# Design review: a minibinder for a Lachnospiraceae sigma-70 family RNA polymerase sigma factor

Target sequence: MDFDLLLVQKMKRGDENAFDVFVRKHYEEILKYCSFHCLDVSYAEDLTQETFLHFFEKLSNYRYMGKTKNYLYTIAGNLCRDYYKKAKESLLEEQSREFQNALQQSKTDDILNKITIEAALNHLPEELREVIVLYYFQELKLVEISEILQISLPLVKYRIKQAKIRLEKLLKE

Starting binder, 64 residues: MSLLELIEAQSAIRARIEQSSDPEERRENEELLRELRAFFRALYYGGDTSRYPGVYERYRAVAA

The predicted pose of the binder on its target:
């Protein structure tokens, strides 16, 4: 399916309705991705919108490669990494307290279990979180993850394995 | 206002907040950002945008 090709062509010509259609098509997927990288809903929305703005700024030079969403994920990943650099120490301490608090509260509730797993994901090293989120929650193929992150397929598989090991350890404690 | 215009407006206000050294200006821009976010959510999710009259004009006044 390459309906994005038509949208990209219309956006390059300045068709404002095409921008709305493109945003509506991809927004929830990118928002979900960004939400796994921060607990603040408004900031996840900010990162999502900056992702689209960065894509639109590069639009004239963008060559359609069949999966525009993978390019959006690359941009979102870069922005999420920048977020973590700025808040590294403070965010880790806050997430650690929220993680321990969530474990006490969420042992019996599916909704709270999702919150607990999201807190645990934010406790992972960034490189491990990136692959596990793309693989399990965004349901991307390993080859697509390899392309988005610019790492080898064996390294993708290795990082997924390490992320699982660390998550099991965090959730047992 | 289109979704694109709202995305651009929010980005501009976020940049002004980051650059601001005046606490009162920062607070005013933070309030405007909250309103722009709410307007975007209303437009995107099909809600009532009439609750946010003049938010774009207030943005334009700040950006001028």
């Amino acid at each position: 399916m390459d309906f994005d090709l038509l949208l990209v062509q219309k956006m390059k010509r300045g068709d404002e309705n095409a921008f709305d259609v493109f945003v509506r098509k991809h927004y929830e997927e990118i928002l979900k991705y960004c939400s796994f990288h921060c607990l603040d809903v408004s900031y996840a929305e900010d990162l999502t919108q900056e992702t689209f703005l960065h894509f639109f700024e590069k639009l004239s030079n963008y060559r359609y490669m069949g999966k525009t969403k993978n390019y959006l994920y690359t941009i979102a990943g870069n922005l999420c990494r920048d977020y973590y650099k700025k808040a590294k120490e403070s965010l880790l301490e806050e997430q650690s307290r929220e993680f321990q608090n969530a474990l006490q509260q969420s042992k019996t509730d599916d909704i709270l279990n999702k919150i607990t797993i999201e807190a645990a994901l934010n406790h992972l090293p960034e490189e491990l979180r990136e692959v596990i989120v793309l693989y399990y929650f965004q349901e991307l193929k390993l080859v697509e993850i390899s392309e988005i992150l610019q790492i080898s397929l064996p390294l993708v598989k290795y990082r997924i394995k390490q992320a699982k090991i660390r998550l099991e350890k965090l959730l047992k404690e | 206002m289109s979704l694109l215009e709202l995305i651009e407006a929010q980005s501009a206000i976020r940049a002004r907040i980051e650059q601001s050294s005046d606490p009162e200006e920062r607070r005013e821009n933070e309030e405007l950002l909250r309103e722009l976010r709410a307007f975007f959510r209303a437009l995107y999710y099909g809600g009532d945008t009439s609750r946010y009259p003049g938010v774009y004009e207030r943005y334009r006044a700040v950006a001028a």

The site lay across the target's helices, with a hydrophobic patch (Phe19, Val23, Leu53, Phe56), an acidic stretch (Glu45, Asp46, Glu50) and a flank of Arg24, Tyr27 and Glu28. The binder met it with its first two helices.

All structures and outcomes here were computed, and none was measured in an assay. Each step applied one or more swaps to the parent, the best design up to that point.

## 1. Leu4Pro, Arg14His, Tyr44Phe, Tyr45Phe

Relative to the parent, this variant was predicted to bind far worse. It had no reliable pose, so only the old contacts offered clues. Leu4 had rested on target Phe19 and Phe56, and proline may have distorted its helix. Histidine was unlikely to replace Arg14's salt bridges to target Asp46 and Glu50.

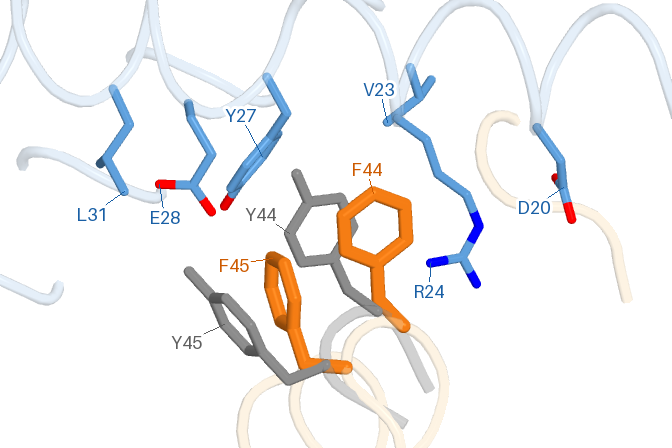
Tyr44Phe and Tyr45Phe overlaid on the parent's pose near target Arg24, Tyr27 and Glu28, with old side chains gray, new ones orange and target residues blue. Here and below, any dashes link polar atoms that lie close in one sampled model; the text goes by what most predictions agree on, which may be fewer bonds.

## 2. Glu8Met, Arg14Gly, Tyr44Thr

These swaps were predicted to be strongly detrimental to binding, and the pose was uncertain. Glycine removed Arg14's charge and tends to weaken helices. Threonine offered less surface than Tyr44 had laid against target Arg24, Tyr27 and Glu28. Glu8 had only grazed target Leu53, making it a less likely cause.

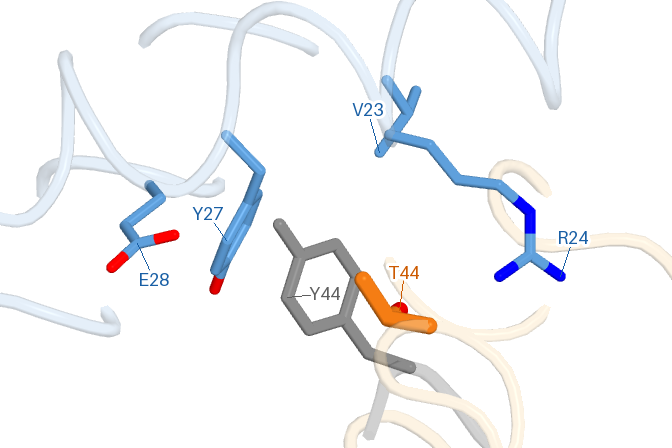
Tyr44Thr beside target Val23, Arg24, Tyr27 and Glu28.

## 3. Arg14Gly, Glu18Ala, Tyr45Phe

Following these swaps, the modelled complex was much less stable, with no settled arrangement. Arg14's salt bridges were again impossible, and phenylalanine lacked the hydroxyl for Tyr45's hydrogen bond to target Glu28. Glu18 had merely brushed target Lys86.

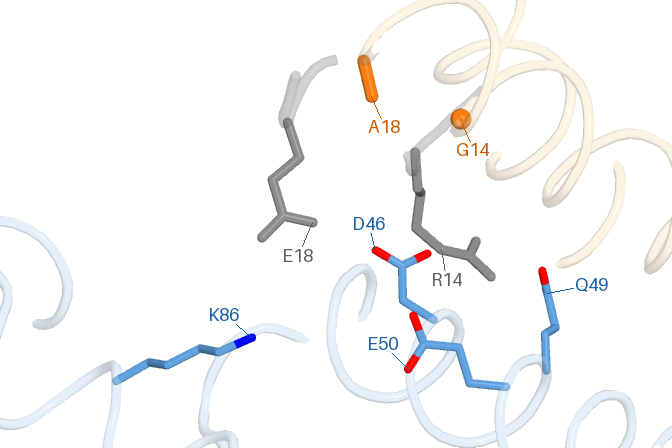
Arg14Gly and Glu18Ala with target Asp46, Glu50 and Lys86.

## 4. Leu3Tyr, Gln10Leu, Arg41Tyr, Tyr44Lys

Applied to the parent, this set was predicted to disfavor binding, and it gave no dependable pose. The swaps removed the groups behind Gln10's hydrogen bond to target Gln49 and Arg41's salt bridge to target Glu45. Tyr3 may have crowded leucine's place against target Asp20, Val23 and Arg24, while Lys44 may have been repelled by that arginine.

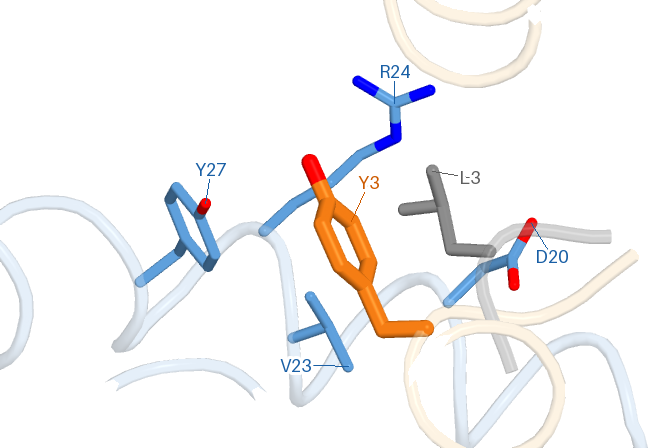
Leu3Tyr overlaid on the parent's pose, near target Asp20, Val23 and Arg24.

## 5. Leu4Ile, Glu8Thr, Arg37Lys

This variant was expected to bind about as well as the parent and was not kept. Ile4 still covered target Phe19 and Phe56, and Thr8 remained at the edge of target Leu53. On helix 2, Lys37 kept the salt bridge to target Asp46 and hydrogen-bonded to target Ser42. Preserving hydrophobicity at 4 and charge at 37 apparently sufficed.

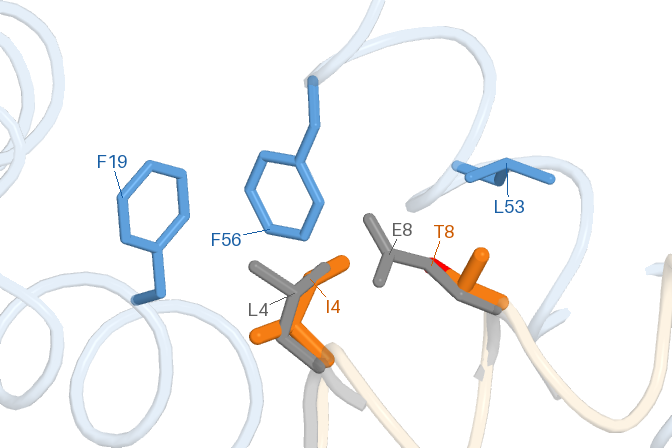
Leu4Ile and Glu8Thr next to target Phe19, Leu53 and Phe56.

## 6. Ile7Met, Leu43Ala, Tyr44Leu, Tyr45Gln

These swaps were predicted to benefit binding, and the variant became the parent. Flexible Met7 kept isoleucine's contacts with target Val23, Gln49 and Leu53 and also reached target Phe52. Binder Phe40 gained contact with target Gln49 too.

Ala43 and Leu44 retained their hydrogen bonds to target Arg24, which ran through the backbone. Leu44 and Gln45 both lost hold of target Glu28. The added packing may have outweighed that loss, but no swap could be credited alone.

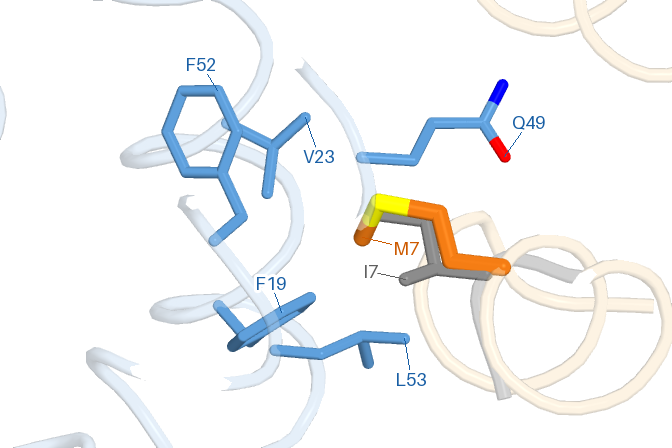
Ile7Met among target Val23, Gln49, Phe52 and Leu53.

## 7. Ser2Arg, Leu3Gln, Ala43Gly, Gln45Ile

With these swaps, the complex was computed to be far less stable and could not be placed with confidence. Polar glutamine probably substituted poorly for Leu3 against target Val23. Glycine may have loosened the helix 2 backbone that bonded to target Arg24. Ser2 and Gln45 had made only marginal contacts.

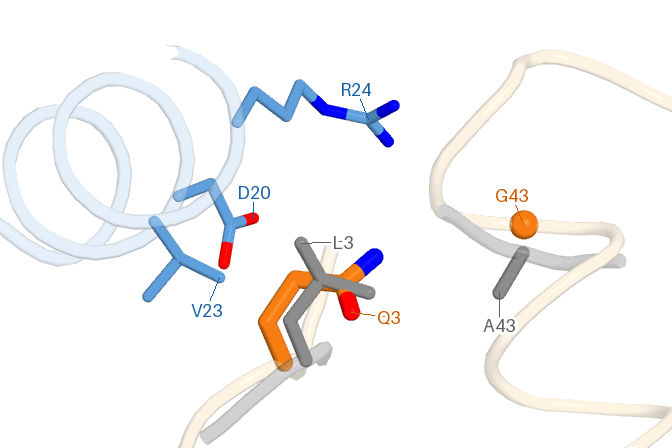
Leu3Gln and Ala43Gly near target Asp20, Val23 and Arg24.

## 8. Met7Ser, Gln10His, Ser11Lys, Arg37Trp

This combination strongly disfavored binding in the prediction, leaving no trustworthy pose. Serine was probably too small and polar for Met7's hydrophobic seat, and tryptophan could not form Arg37's salt bridge to target Asp46. The hydrogen bonds from Gln10 and Ser11 to target Gln49 and Glu50 were also at risk.

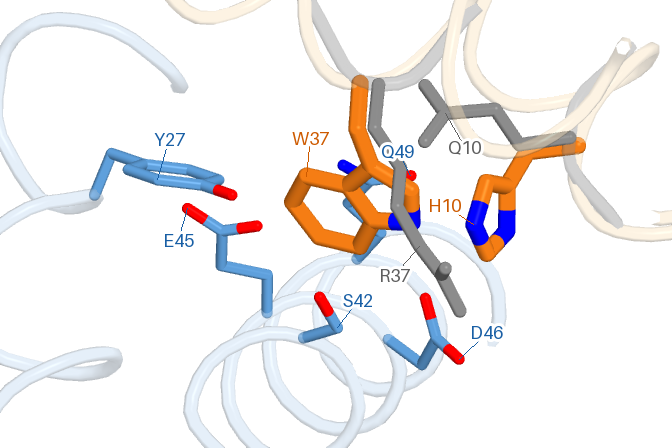
Arg37Trp and Gln10His overlaid on the parent's pose, by target Ser42, Asp46 and Gln49.

## 9. Met7Phe

Relative to the parent, Met7Phe was predicted to bind worse. The ring kept methionine's partners and added target Phe19, which binder Leu3 now touched too, while binder Phe40 lost target Gln49. More contact did not mean a better fit: the rigid ring may have displaced neighboring side chains.

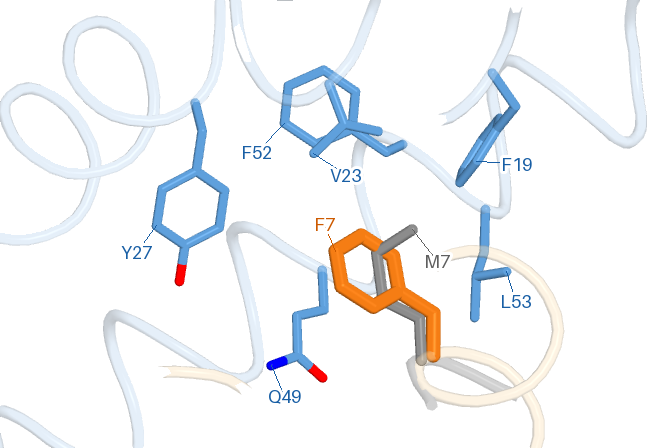
Met7Phe among target Phe19, Val23, Gln49, Phe52 and Leu53.

## 10. Leu3Met, Arg14Gln, Glu18Arg, Ala43Arg

These swaps were predicted to be highly detrimental to binding. Gln14 kept only a hydrogen bond and packing with target Asp46, losing both salt bridges. Met3 lost target Arg24 and the backbone bond to target Asp20, and binder Leu4 slipped off target Phe19.

Arg43 paired with target Asp20 but sat close to the like charge of target Arg24, while Arg18 made no lasting contact. New contacts from binder Arg37 to target Glu45 and binder Leu44 to target Val23 evidently did not compensate.

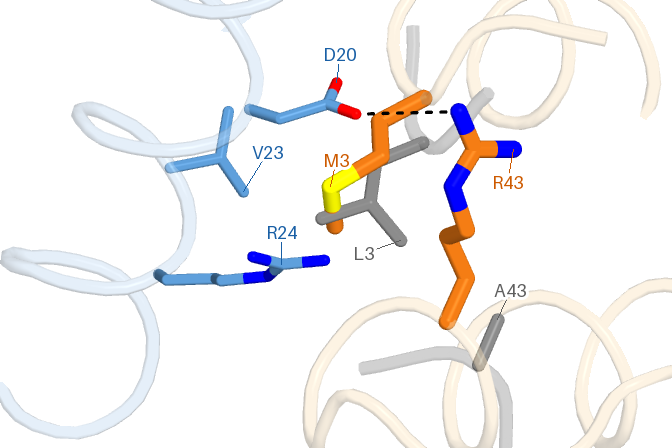
Leu3Met and Ala43Arg beside target Asp20, Val23 and Arg24.

## 11. Leu4Glu, Met7Phe, Arg14Val

Following these swaps, the predicted complex was much less stable and its pose unresolved. Phe7 had already been unfavorable alone. Burying glutamate against target Phe19 and Phe56 and removing Arg14's charge probably deepened the loss.

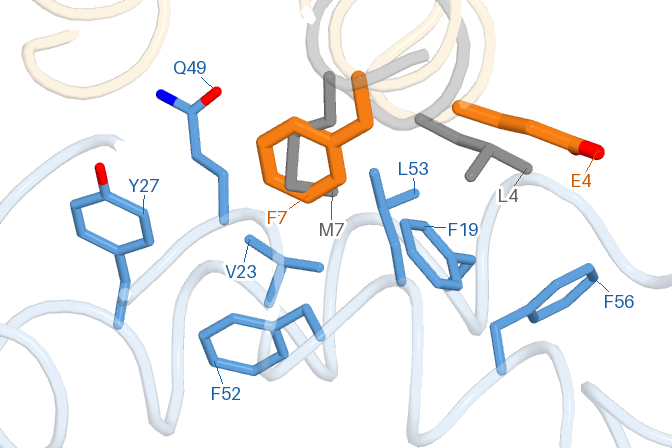
Met7Phe and Leu4Glu overlaid on the parent's pose, near target Phe19, Phe52, Leu53 and Phe56.

## 12. Glu8Arg

Applied to the parent, Glu8Arg was predicted to favor binding and was carried forward. The contacts did not explain this, since both residues only skimmed target Leu53. Reversing the charge may have improved longer-range attraction to the target's acidic stretch.

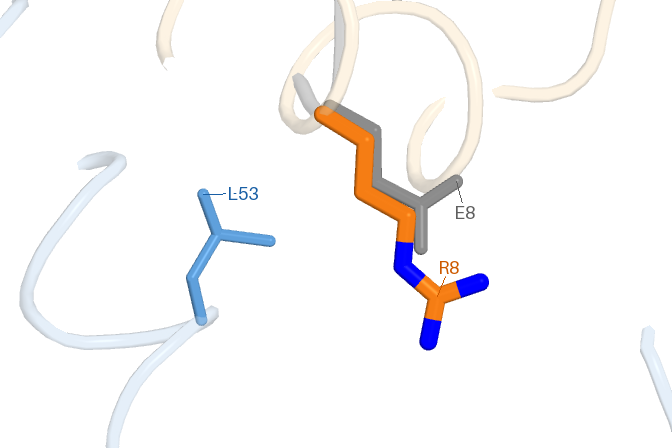
Glu8Arg near target Leu53.

## 13. Glu18Ala

This variant was expected to bind much like the parent, which stayed in place. Alanine gave up a faint contact with target Lys86 at no evident cost, suggesting that this swap had contributed little to the loss in step 3.

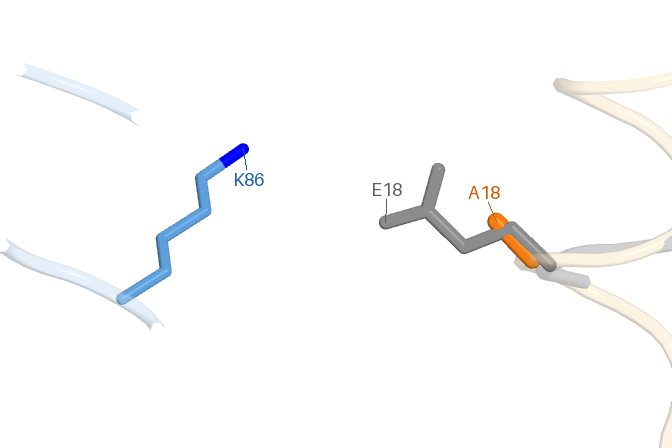
Glu18Ala near target Lys86.

## 14. Leu4Ser, Arg14Phe, Glu18Asp

This set was predicted to be very detrimental to binding, and no credible pose emerged. Serine offered little cover for target Phe19 and Phe56, and phenylalanine could not pair with target Asp46 and Glu50. Both were likelier causes than shortening the peripheral Glu18.

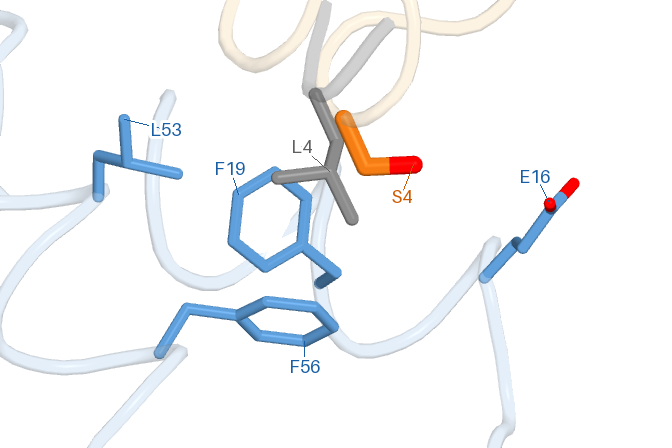
Leu4Ser facing target Phe19, Leu53 and Phe56.

## 15. Leu3Phe, Arg14Phe, Arg41Lys

After these swaps, the computed complex was far less stable and its geometry uncertain. Lys41 kept the charge that had paired with target Glu45, so suspicion fell mainly on the loss of Arg14 and on a bulky ring in Leu3's place against target Val23.

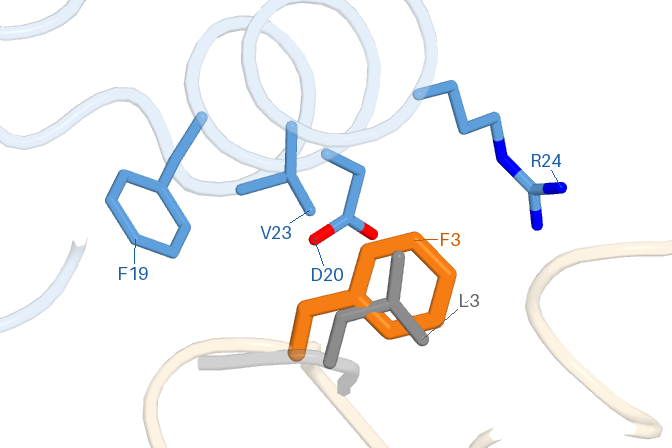
Leu3Phe against target Phe19, Asp20, Val23 and Arg24.

## 16. Arg14Asn, Phe40Asp, Arg41His

Together these swaps were predicted to disfavor binding heavily, again without a reliable pose. They removed two arginines facing the target's acidic stretch and put a carboxylate where Phe40 had lain against target Tyr27 and Gln49. Both charge pairing and packing probably suffered.

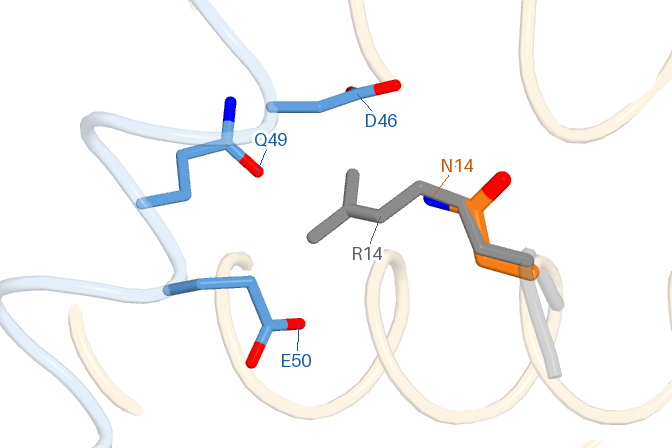
Arg14Asn opposite target Asp46, Gln49 and Glu50.

## 17. Leu44Phe, Gln45Tyr, Pro53Arg

Relative to the parent, this variant was predicted to bind better, and it replaced the parent. Phe44 kept leucine's contacts with target Arg24 and Tyr27 and extended to target Val23 and Glu28. Tyr45 restored packing and a hydrogen bond with target Glu28, although binder Phe40 lost target Gln49.

Arg53, on the binder's third helix, had no steady target contact. The two rings were the likeliest source of the gain, but were not tested separately. Phe44's fit here also argued against blaming it for step 1.

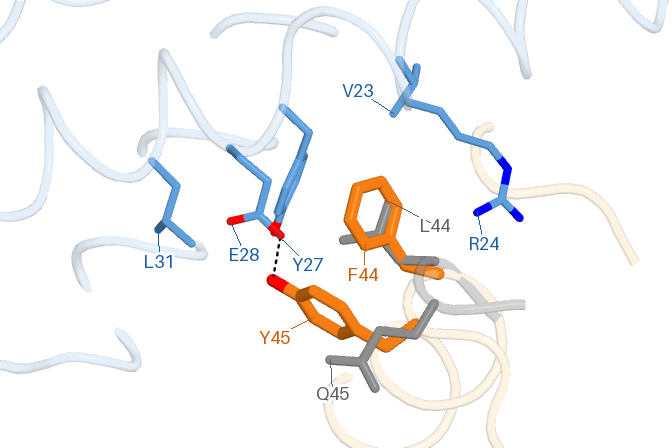
Leu44Phe and Gln45Tyr along target Val23, Arg24, Tyr27 and Glu28.

## 18. Met7Ile, Ala43Met, Ala63Met

These swaps were predicted to be roughly neutral for binding and were not kept. Ile7 lost target Phe52, Met43 retained the backbone bond to target Arg24, and Met63 stayed off the interface. Unless the swaps offset one another, reaching Phe52 mattered less than step 6 had suggested.

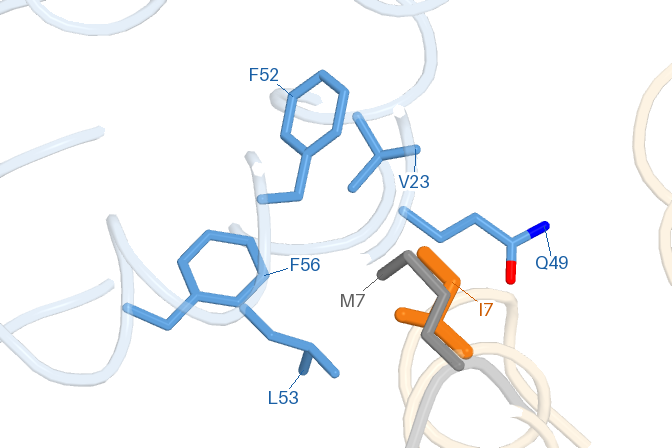
Met7Ile among target Val23, Gln49, Phe52 and Leu53.

## The best design and what the target favored

The design from step 17 was the best overall: MSLLELMRAQSAIRARIEQSSDPEERRENEELLRELRAFFRAAFYGGDTSRYRGVYERYRAVAA

It had a confidently modelled interface and was predicted to bind far better than the start. Its net swaps were Ile7Met, Glu8Arg, Leu43Ala, Tyr44Phe and Pro53Arg, with position 45 back to tyrosine.

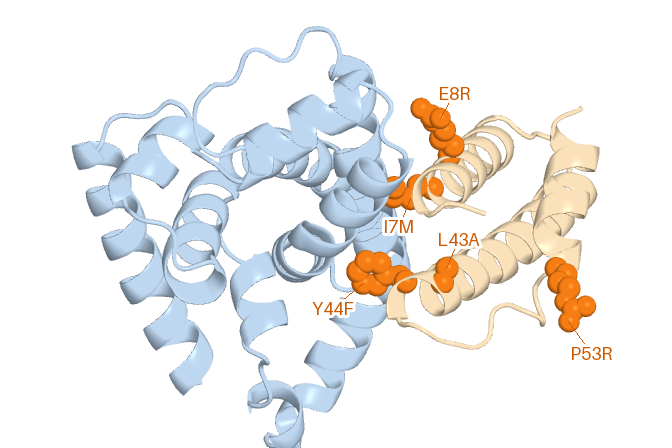
The whole final complex, with the target pale blue, the binder pale orange and side chains that differ from the start as orange spheres.

Over the target's hydrophobic patch, the predictions favored non-aromatic, hydrophobic binder residues: leucine at 3, leucine or isoleucine at 4, and methionine or isoleucine at 7. Phenylalanine at 7 was unfavorable alone, while polar residues at these positions appeared only in losing combinations.

Facing the acidic stretch, they favored positive charge: Arg14, Arg41 and arginine or lysine at 37, with Gln10 and Ser11 supplying hydrogen bonds. Every variant lacking Arg14 was predicted to bind far worse, although that swap was never isolated. Arginine also outperformed glutamate at the peripheral position 8.

On the target's Arg24, Tyr27 and Glu28 flank, the favored arrangement was aromatic: binder Phe40, Phe44 and Tyr45, with backbone bonds from 43 and 44. Position 43 accepted leucine, alanine or methionine. The predictions counseled against glycine or proline in the contacting helices, positive charge beside target Arg24, and above all combinations that gave up the salt bridges to target Asp46 and Glu50.